Scientist: A loop glutamine of our target, a DUF3805 domain-containing protein from Chitinophagaceae, meets this antibody Fv through both packing and backbone hydrogen bonds.

The target is: MSQIKLISYISQSATFKILYPKDFILNEDEDGIVTITSPITYSNLTLSGYHGNIEIDEKVLTEFFEDATEAYIPISPTTKDITTDRLYIEQAFKQDNINWIWWAVAKENQIIMISVNSEDELSEEDYNLYRYMIDQIEIYPAEFED

The starting design is: VH: QVQLQESGPGLVAPSQSLSITCTVSGFSFSGSVMNWVRQPPGKGLEWLGMIWTDGAIFYNSALKSRLSISKDNSKSQVFLKMNSLHTDDTARYYCARLQGGFFFYWGQGTTVTVSS VL: DIVLTQSPASLSASVGETVTITCRASGNTENVLAWYQQKQGKSPQLLVYYADDLEDGVPSRFSGSGSGTQYSLKINSLQPDDFGSYYCQHSDYKSTTFGGGTKLEIK

Colleague: That is Q12, numbering sequentially along each chain. The heavy chain holds its loop, while the light chain lies along the target strand around S8. Every structure and outcome here is a model's prediction, untested by experiment. Each candidate is compared with the parent, the best design so far.

Scientist: Heavy-chain T53D: keep or toss, binding-wise?

Colleague: Toss; predicted binding worsens greatly. In CDR-H2, T53 packs against target Q12 and hydrogen-bonds to the backbone of Q12 and S13. The mutant has no reliable pose, but aspartate's charge may suit that backbone poorly.

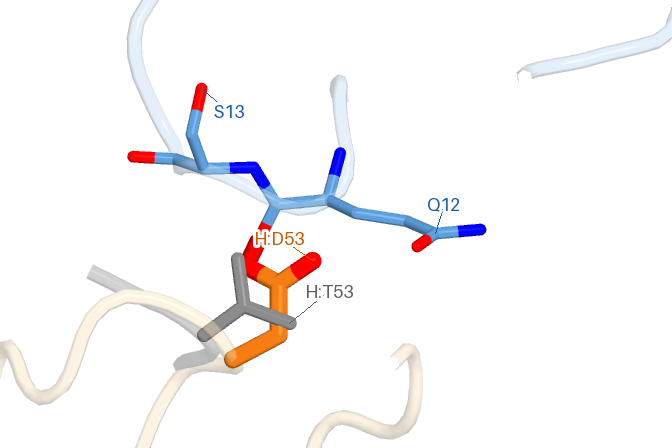
Heavy-chain T53D, with the old side chain gray, the new one orange, and target Q12 and S13 blue. Only one of the repeated predictions is pictured each time, with dashes for its possible hydrogen bonds; the text goes by what most predictions agree on, which may be fewer bonds.

Scientist: Classify heavy-chain T53G+Q99S as affinity-enhancing, affinity-reducing or neutral.

Colleague: Strongly affinity-reducing, by prediction. Glycine removes the side chain lying against target Q12, while Q99 in CDR-H3 has no lasting target contact to lose. The candidate cannot be placed confidently, and either mutation could be responsible.

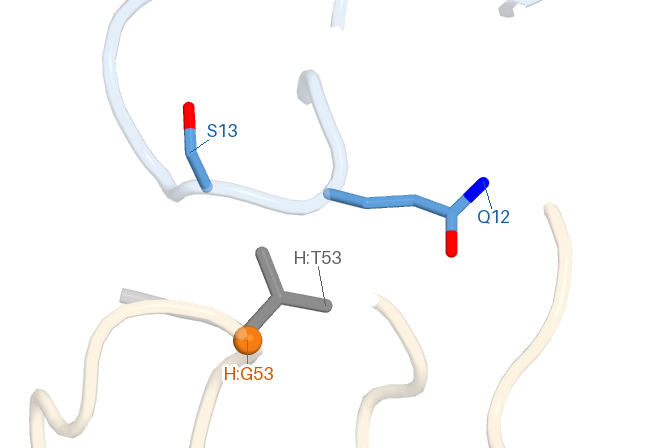
Heavy-chain T53G overlaid on the parent's pose, beside target Q12 and S13.

Scientist: Would heavy-chain S32Y+V33T+D54Q be worth keeping?

Colleague: No, modelled binding declines sharply. In the parent, V33 in CDR-H1 rests against target Q12 and D54 against target S13, while S32 makes no steady contact. The new pose is too uncertain to show what fails.

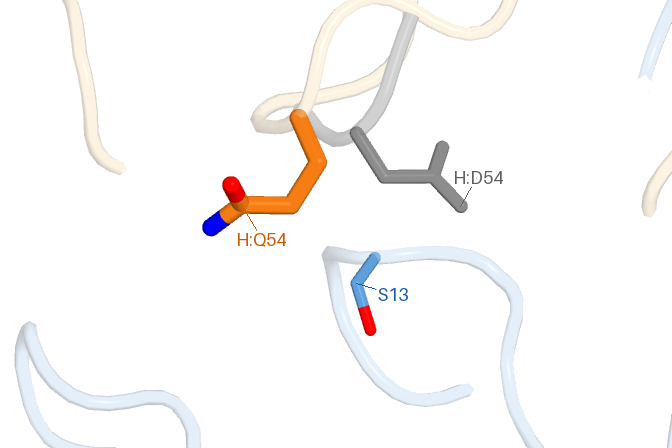
Heavy-chain D54Q beside target S13.

Scientist: Tell me if light-chain N31T+Y93L compromises binding.

Colleague: Yes, predicted binding is badly compromised. N31 in CDR-L1 touches target K5 and bonds to the L6 backbone; Y93 in CDR-L3 lies against target A14 and Y140. Shorter replacements might not reach, though no dependable pose confirms that.

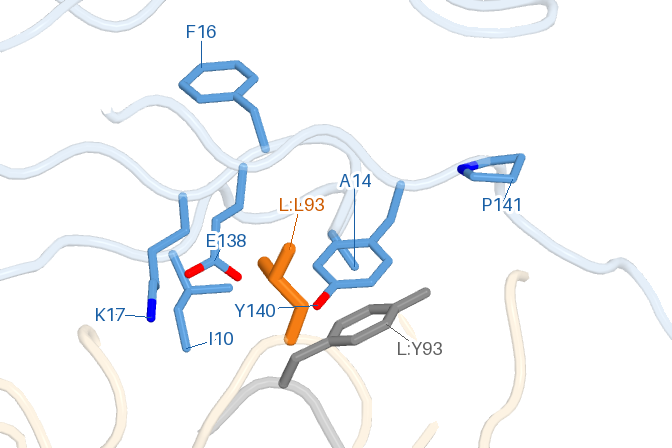
Light-chain Y93L among target residues including A14 and Y140.

Scientist: True or false: light-chain Y93R changes binding very little.

Colleague: False; computed binding improves, and this becomes the parent. Arginine keeps the packing against target A14 and Y140 and adds a hydrogen bond to the A14 backbone. Its long stem probably stands in for the ring while its tip reaches a carbonyl.

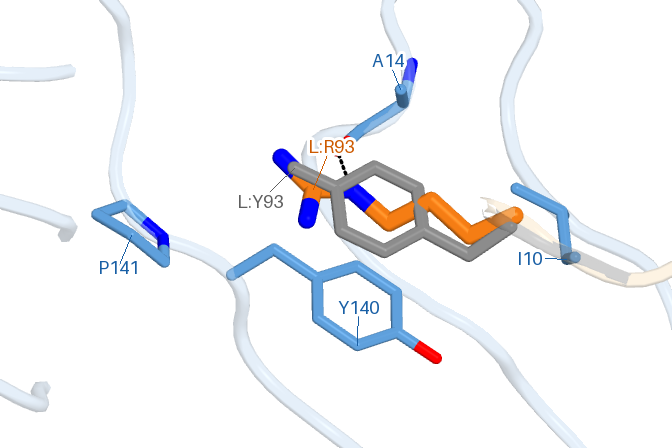
Light-chain Y93R with target I10, A14, Y140 and P141.

Scientist: How would you describe the impact of heavy-chain V33L + light-chain N31W+R93L?

Colleague: Very negative, the model suggests, and no trustworthy pose emerges. Leucine cannot make arginine's side-chain bond to target A14, and the larger residues at the other positions may crowd target Q12 and L6. Their effects cannot be separated.

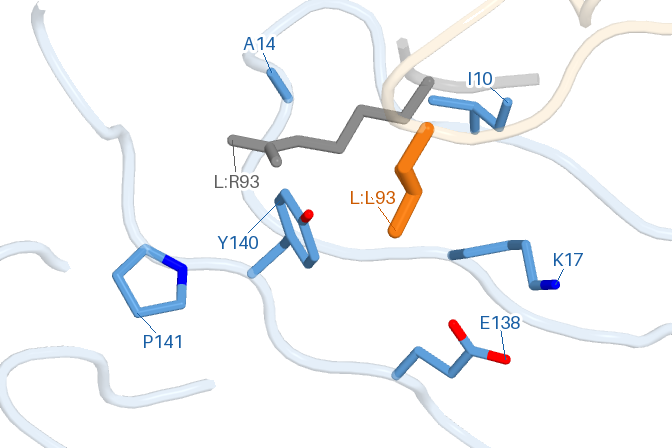
Light-chain R93L among target residues including I10, A14 and Y140.

Scientist: Keep or toss heavy-chain T53G+D54S?

Colleague: Either; expected binding is about the same, so the parent stays. Glycine retains only the backbone-to-backbone bond with target Q12, while serine gains a bond to the target S13 backbone. Light-chain Y50 also loses its bond to target S8. Gains and losses may cancel.

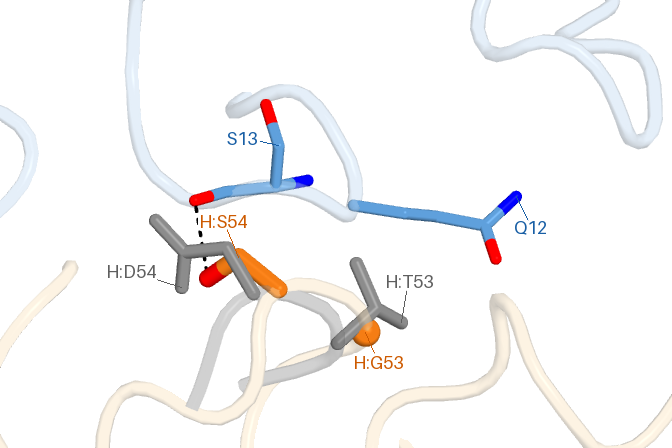
Heavy-chain T53G+D54S beside target Q12 and S13.

Scientist: How do you classify heavy-chain G31S + light-chain E30P+D52N?

Colleague: As sharply affinity-reducing in the model, with no credible pose. G31 only grazes target Q12, but E30 bonds to target S8 and pairs with K17, while D52 in CDR-L2 pairs with target K5 and K22. Losing those salt bridges is a plausible cause, as is proline's rigid backbone.

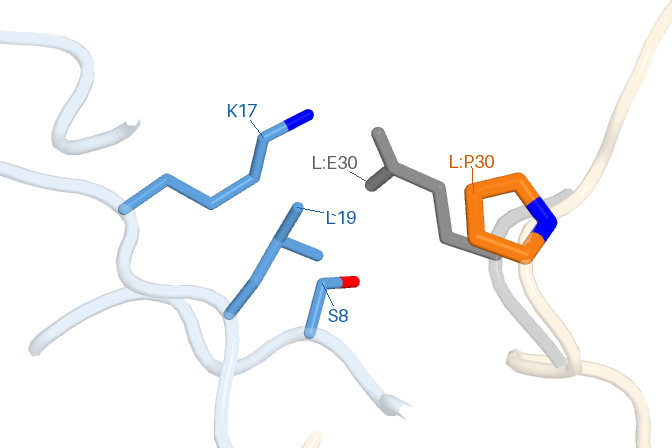
Light-chain E30P overlaid on the parent's pose, with target S8, K17 and L19.

Scientist: Is heavy-chain W52Y worth adopting?

Colleague: Not especially; predicted binding barely changes, and tryptophan stays. Both rings at this CDR-H2 position cover target Q12 and A14, with tyrosine trading I10 for S13. Either aromatic face seems to suit the loop.

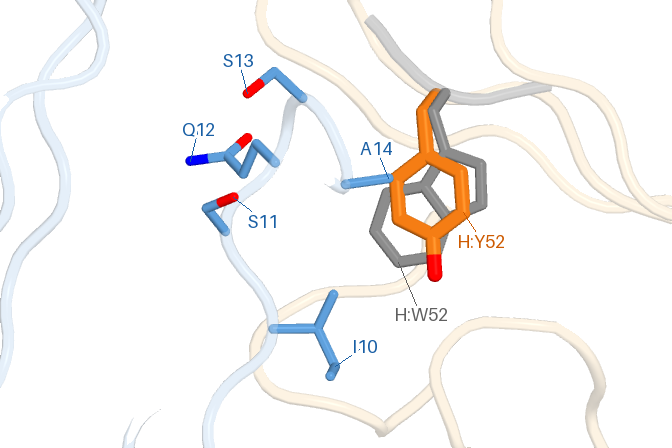
Heavy-chain W52Y against target I10 through A14.

Scientist: Does heavy-chain D54S alone compromise binding?

Colleague: It doesn't; it strengthens predicted binding and joins the parent. Aspartate merely rests against target S13, whereas serine's hydroxyl also bonds to its backbone. That suggests T53G offsets this benefit when they are paired.

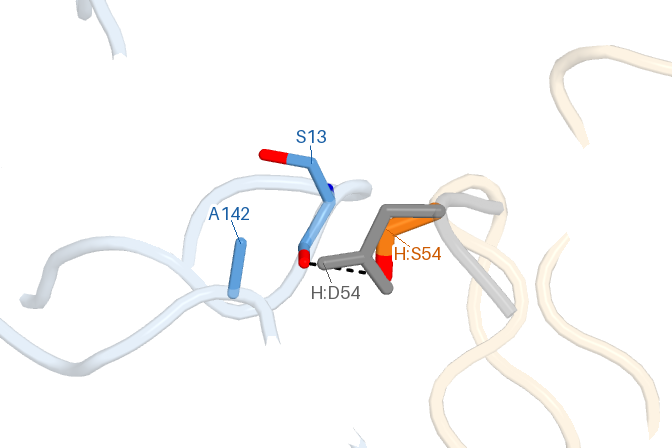
Heavy-chain D54S with target S13 and A142.

Scientist: True or false: on this parent, heavy-chain W52Y changes binding very little.

Colleague: True, as modelled, so it is left out. Tyrosine again swaps target I10 for S13. Heavy-chain S28 gains contact with target E30, but light-chain E30 and R93 lose their packing against target L19 and A14, respectively.

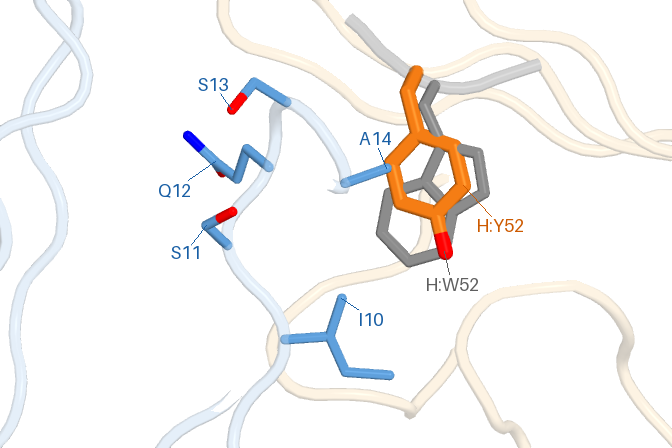
Heavy-chain W52Y beside target I10, S11, Q12, S13 and A14.

Scientist: What impact does heavy-chain A56I have on binding?

Colleague: Negligible, the prediction says, and the parent stands. This CDR-H2 alanine only brushes target F144, and isoleucine only brushes S13 and A14, so the extra bulk apparently finds nothing to fill. Light-chain contacts from E30 to target L19 and from R93 to the target P141 backbone drop away.

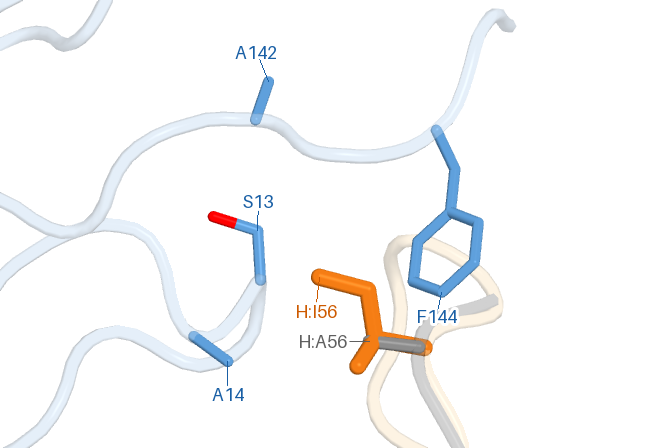
Heavy-chain A56I with target S13, A14, A142 and F144.

Scientist: Heavy-chain I57Y: keep or toss?

Colleague: Either; computed binding is essentially unaffected, so isoleucine remains. It skims target E145 from CDR-H2, whereas tyrosine lies against F144 and E145. The contacts don't explain why that earns nothing.

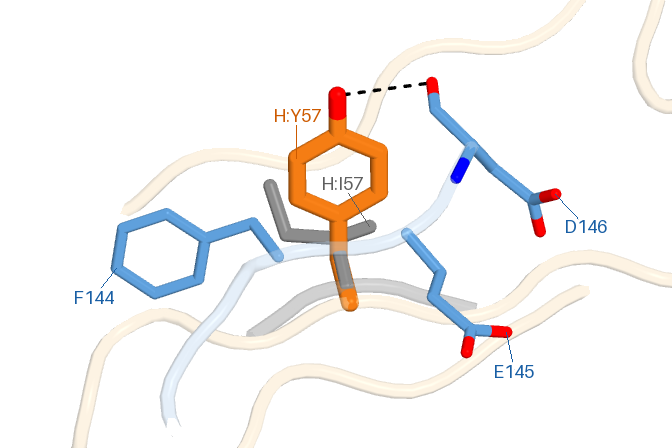
Heavy-chain I57Y beside target F144, E145 and D146.

Scientist: Classify heavy-chain G31S+G100K for me.

Colleague: Affinity-enhancing, by prediction, and both mutations carry forward. G100 in CDR-H3 hardly reaches target Y9; lysine packs against that ring and bonds to the target L26 backbone, a natural use of a long stem and amino tip. S31 in CDR-H1 only grazes target Q12 and E30, though neither mutation is assessed alone.

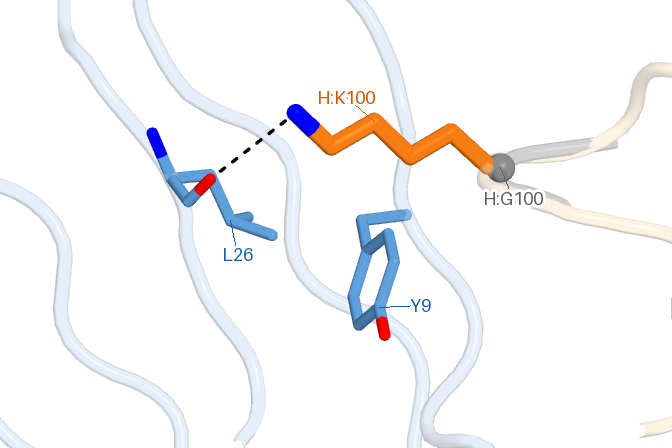
Heavy-chain G100K with target Y9 and L26.

Scientist: Would heavy-chain W52Y+A56I + light-chain K94R be worth keeping?

Colleague: Not especially; modelled binding hardly moves, and the parent is unchanged. Tyrosine keeps tryptophan's contacts and adds target S13, but isoleucine gives up the packing that alanine now makes with target E143. In CDR-L3, neither K94 nor R94 steadily touches the target.

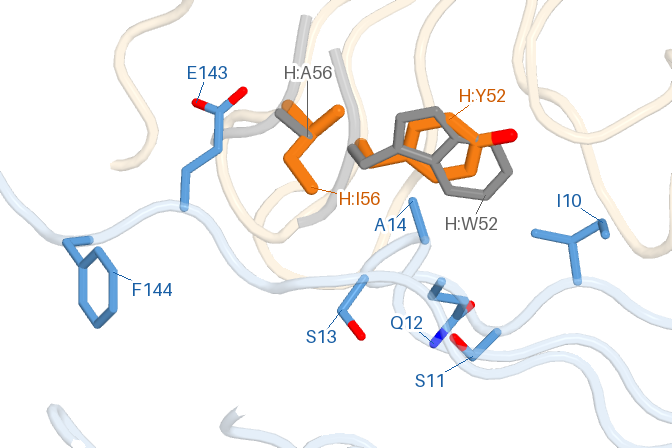
Heavy-chain W52Y+A56I with target I10 through A14, E143 and F144.

Scientist: Tell me if heavy-chain W52Y + light-chain A51G+K94R compromises binding.

Colleague: It doesn't; predicted binding strengthens, making this the parent. Tyrosine again adds target S13, glycine in CDR-L2 drops a faint touch on target K5, and R94 has no steady contact. Light-chain E30 gains a backbone-to-backbone bond with target S8, while light-chain R93 loses packing against target A14. Glycine may let the light chain settle, but the previous candidate also differs at heavy-chain 56, so no mutation gets sole credit.

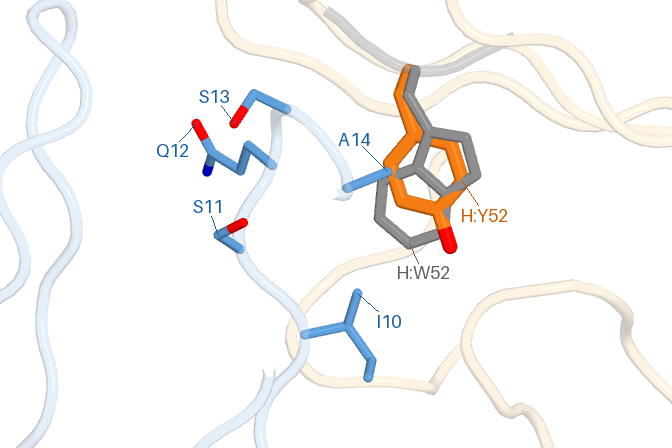
Heavy-chain W52Y alongside target I10 through A14.

Scientist: True or false: heavy-chain T53L + light-chain R94D changes binding very little.

Colleague: False; expected binding deteriorates, so the parent stays. Leucine keeps the packing and main-chain bond with target Q12 but lacks threonine's hydroxyl, losing its bonds to the Q12 and S13 backbone. D94 makes no steady contact, yet the light chain's interactions shift: D92 gains a salt bridge with target K17, Y50 bonds to target K5 instead of Y20, and E30 loses its backbone bond with target S8. Either mutation could contribute.

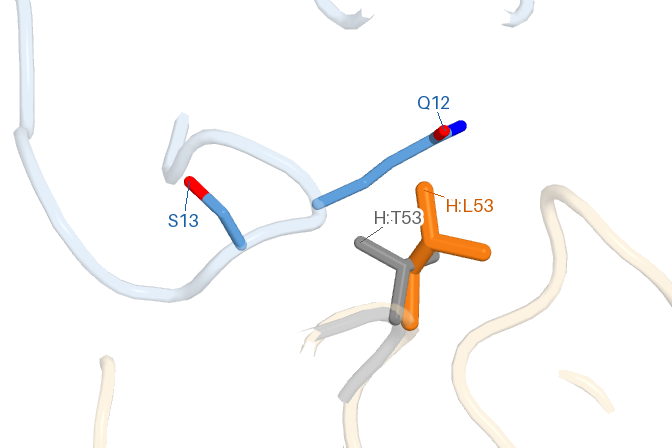
Heavy-chain T53L beside target Q12 and S13.

Scientist: Which design comes out best overall?

Colleague: The one with heavy-chain G31S+W52Y+D54S+G100K and light-chain A51G+Y93R+K94R. It is predicted to bind far better than the start, with a confidently modelled interface.

Its sequence is: VH: QVQLQESGPGLVAPSQSLSITCTVSGFSFSSSVMNWVRQPPGKGLEWLGMIYTSGAIFYNSALKSRLSISKDNSKSQVFLKMNSLHTDDTARYYCARLQKGFFFYWGQGTTVTVSS VL: DIVLTQSPASLSASVGETVTITCRASGNTENVLAWYQQKQGKSPQLLVYYGDDLEDGVPSRFSGSGSGTQYSLKINSLQPDDFGSYYCQHSDRRSTTFGGGTKLEIK

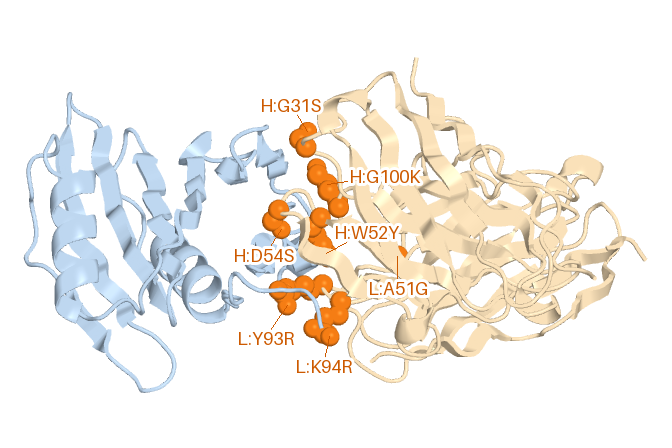
The final complex, with the target pale blue, the binder pale orange and the mutated side chains as orange spheres.

Scientist: So what does this target want from a binder?

Colleague: The predictions favor side chains that hydrogen-bond to its exposed backbone. At the target's Q12 loop, that means small hydroxyl residues at heavy-chain 53 and 54, supported by an aromatic at 52 and valine at 33. Farther out, they favor long donors that also pack: light-chain R93 reaching target A14, and heavy-chain K100 lying along target Y9 to reach L26.

They also favor retaining the acidic light-chain E30, D52 and D53 opposite the target's lysines K17, K5 and K22, with light-chain N31, V32 and Y50 along the target strand from L6 to S8. Heavy-chain K64, in the framework, adds a salt bridge with target D146.

They argue against aspartate at heavy-chain 53 and, less certainly because the mutations come in combinations, against removing that position's hydroxyl, neutralizing light-chain E30 and D52, or putting leucine at light-chain 93. Extra bulk at heavy-chain 56 or 57 brings no predicted gain.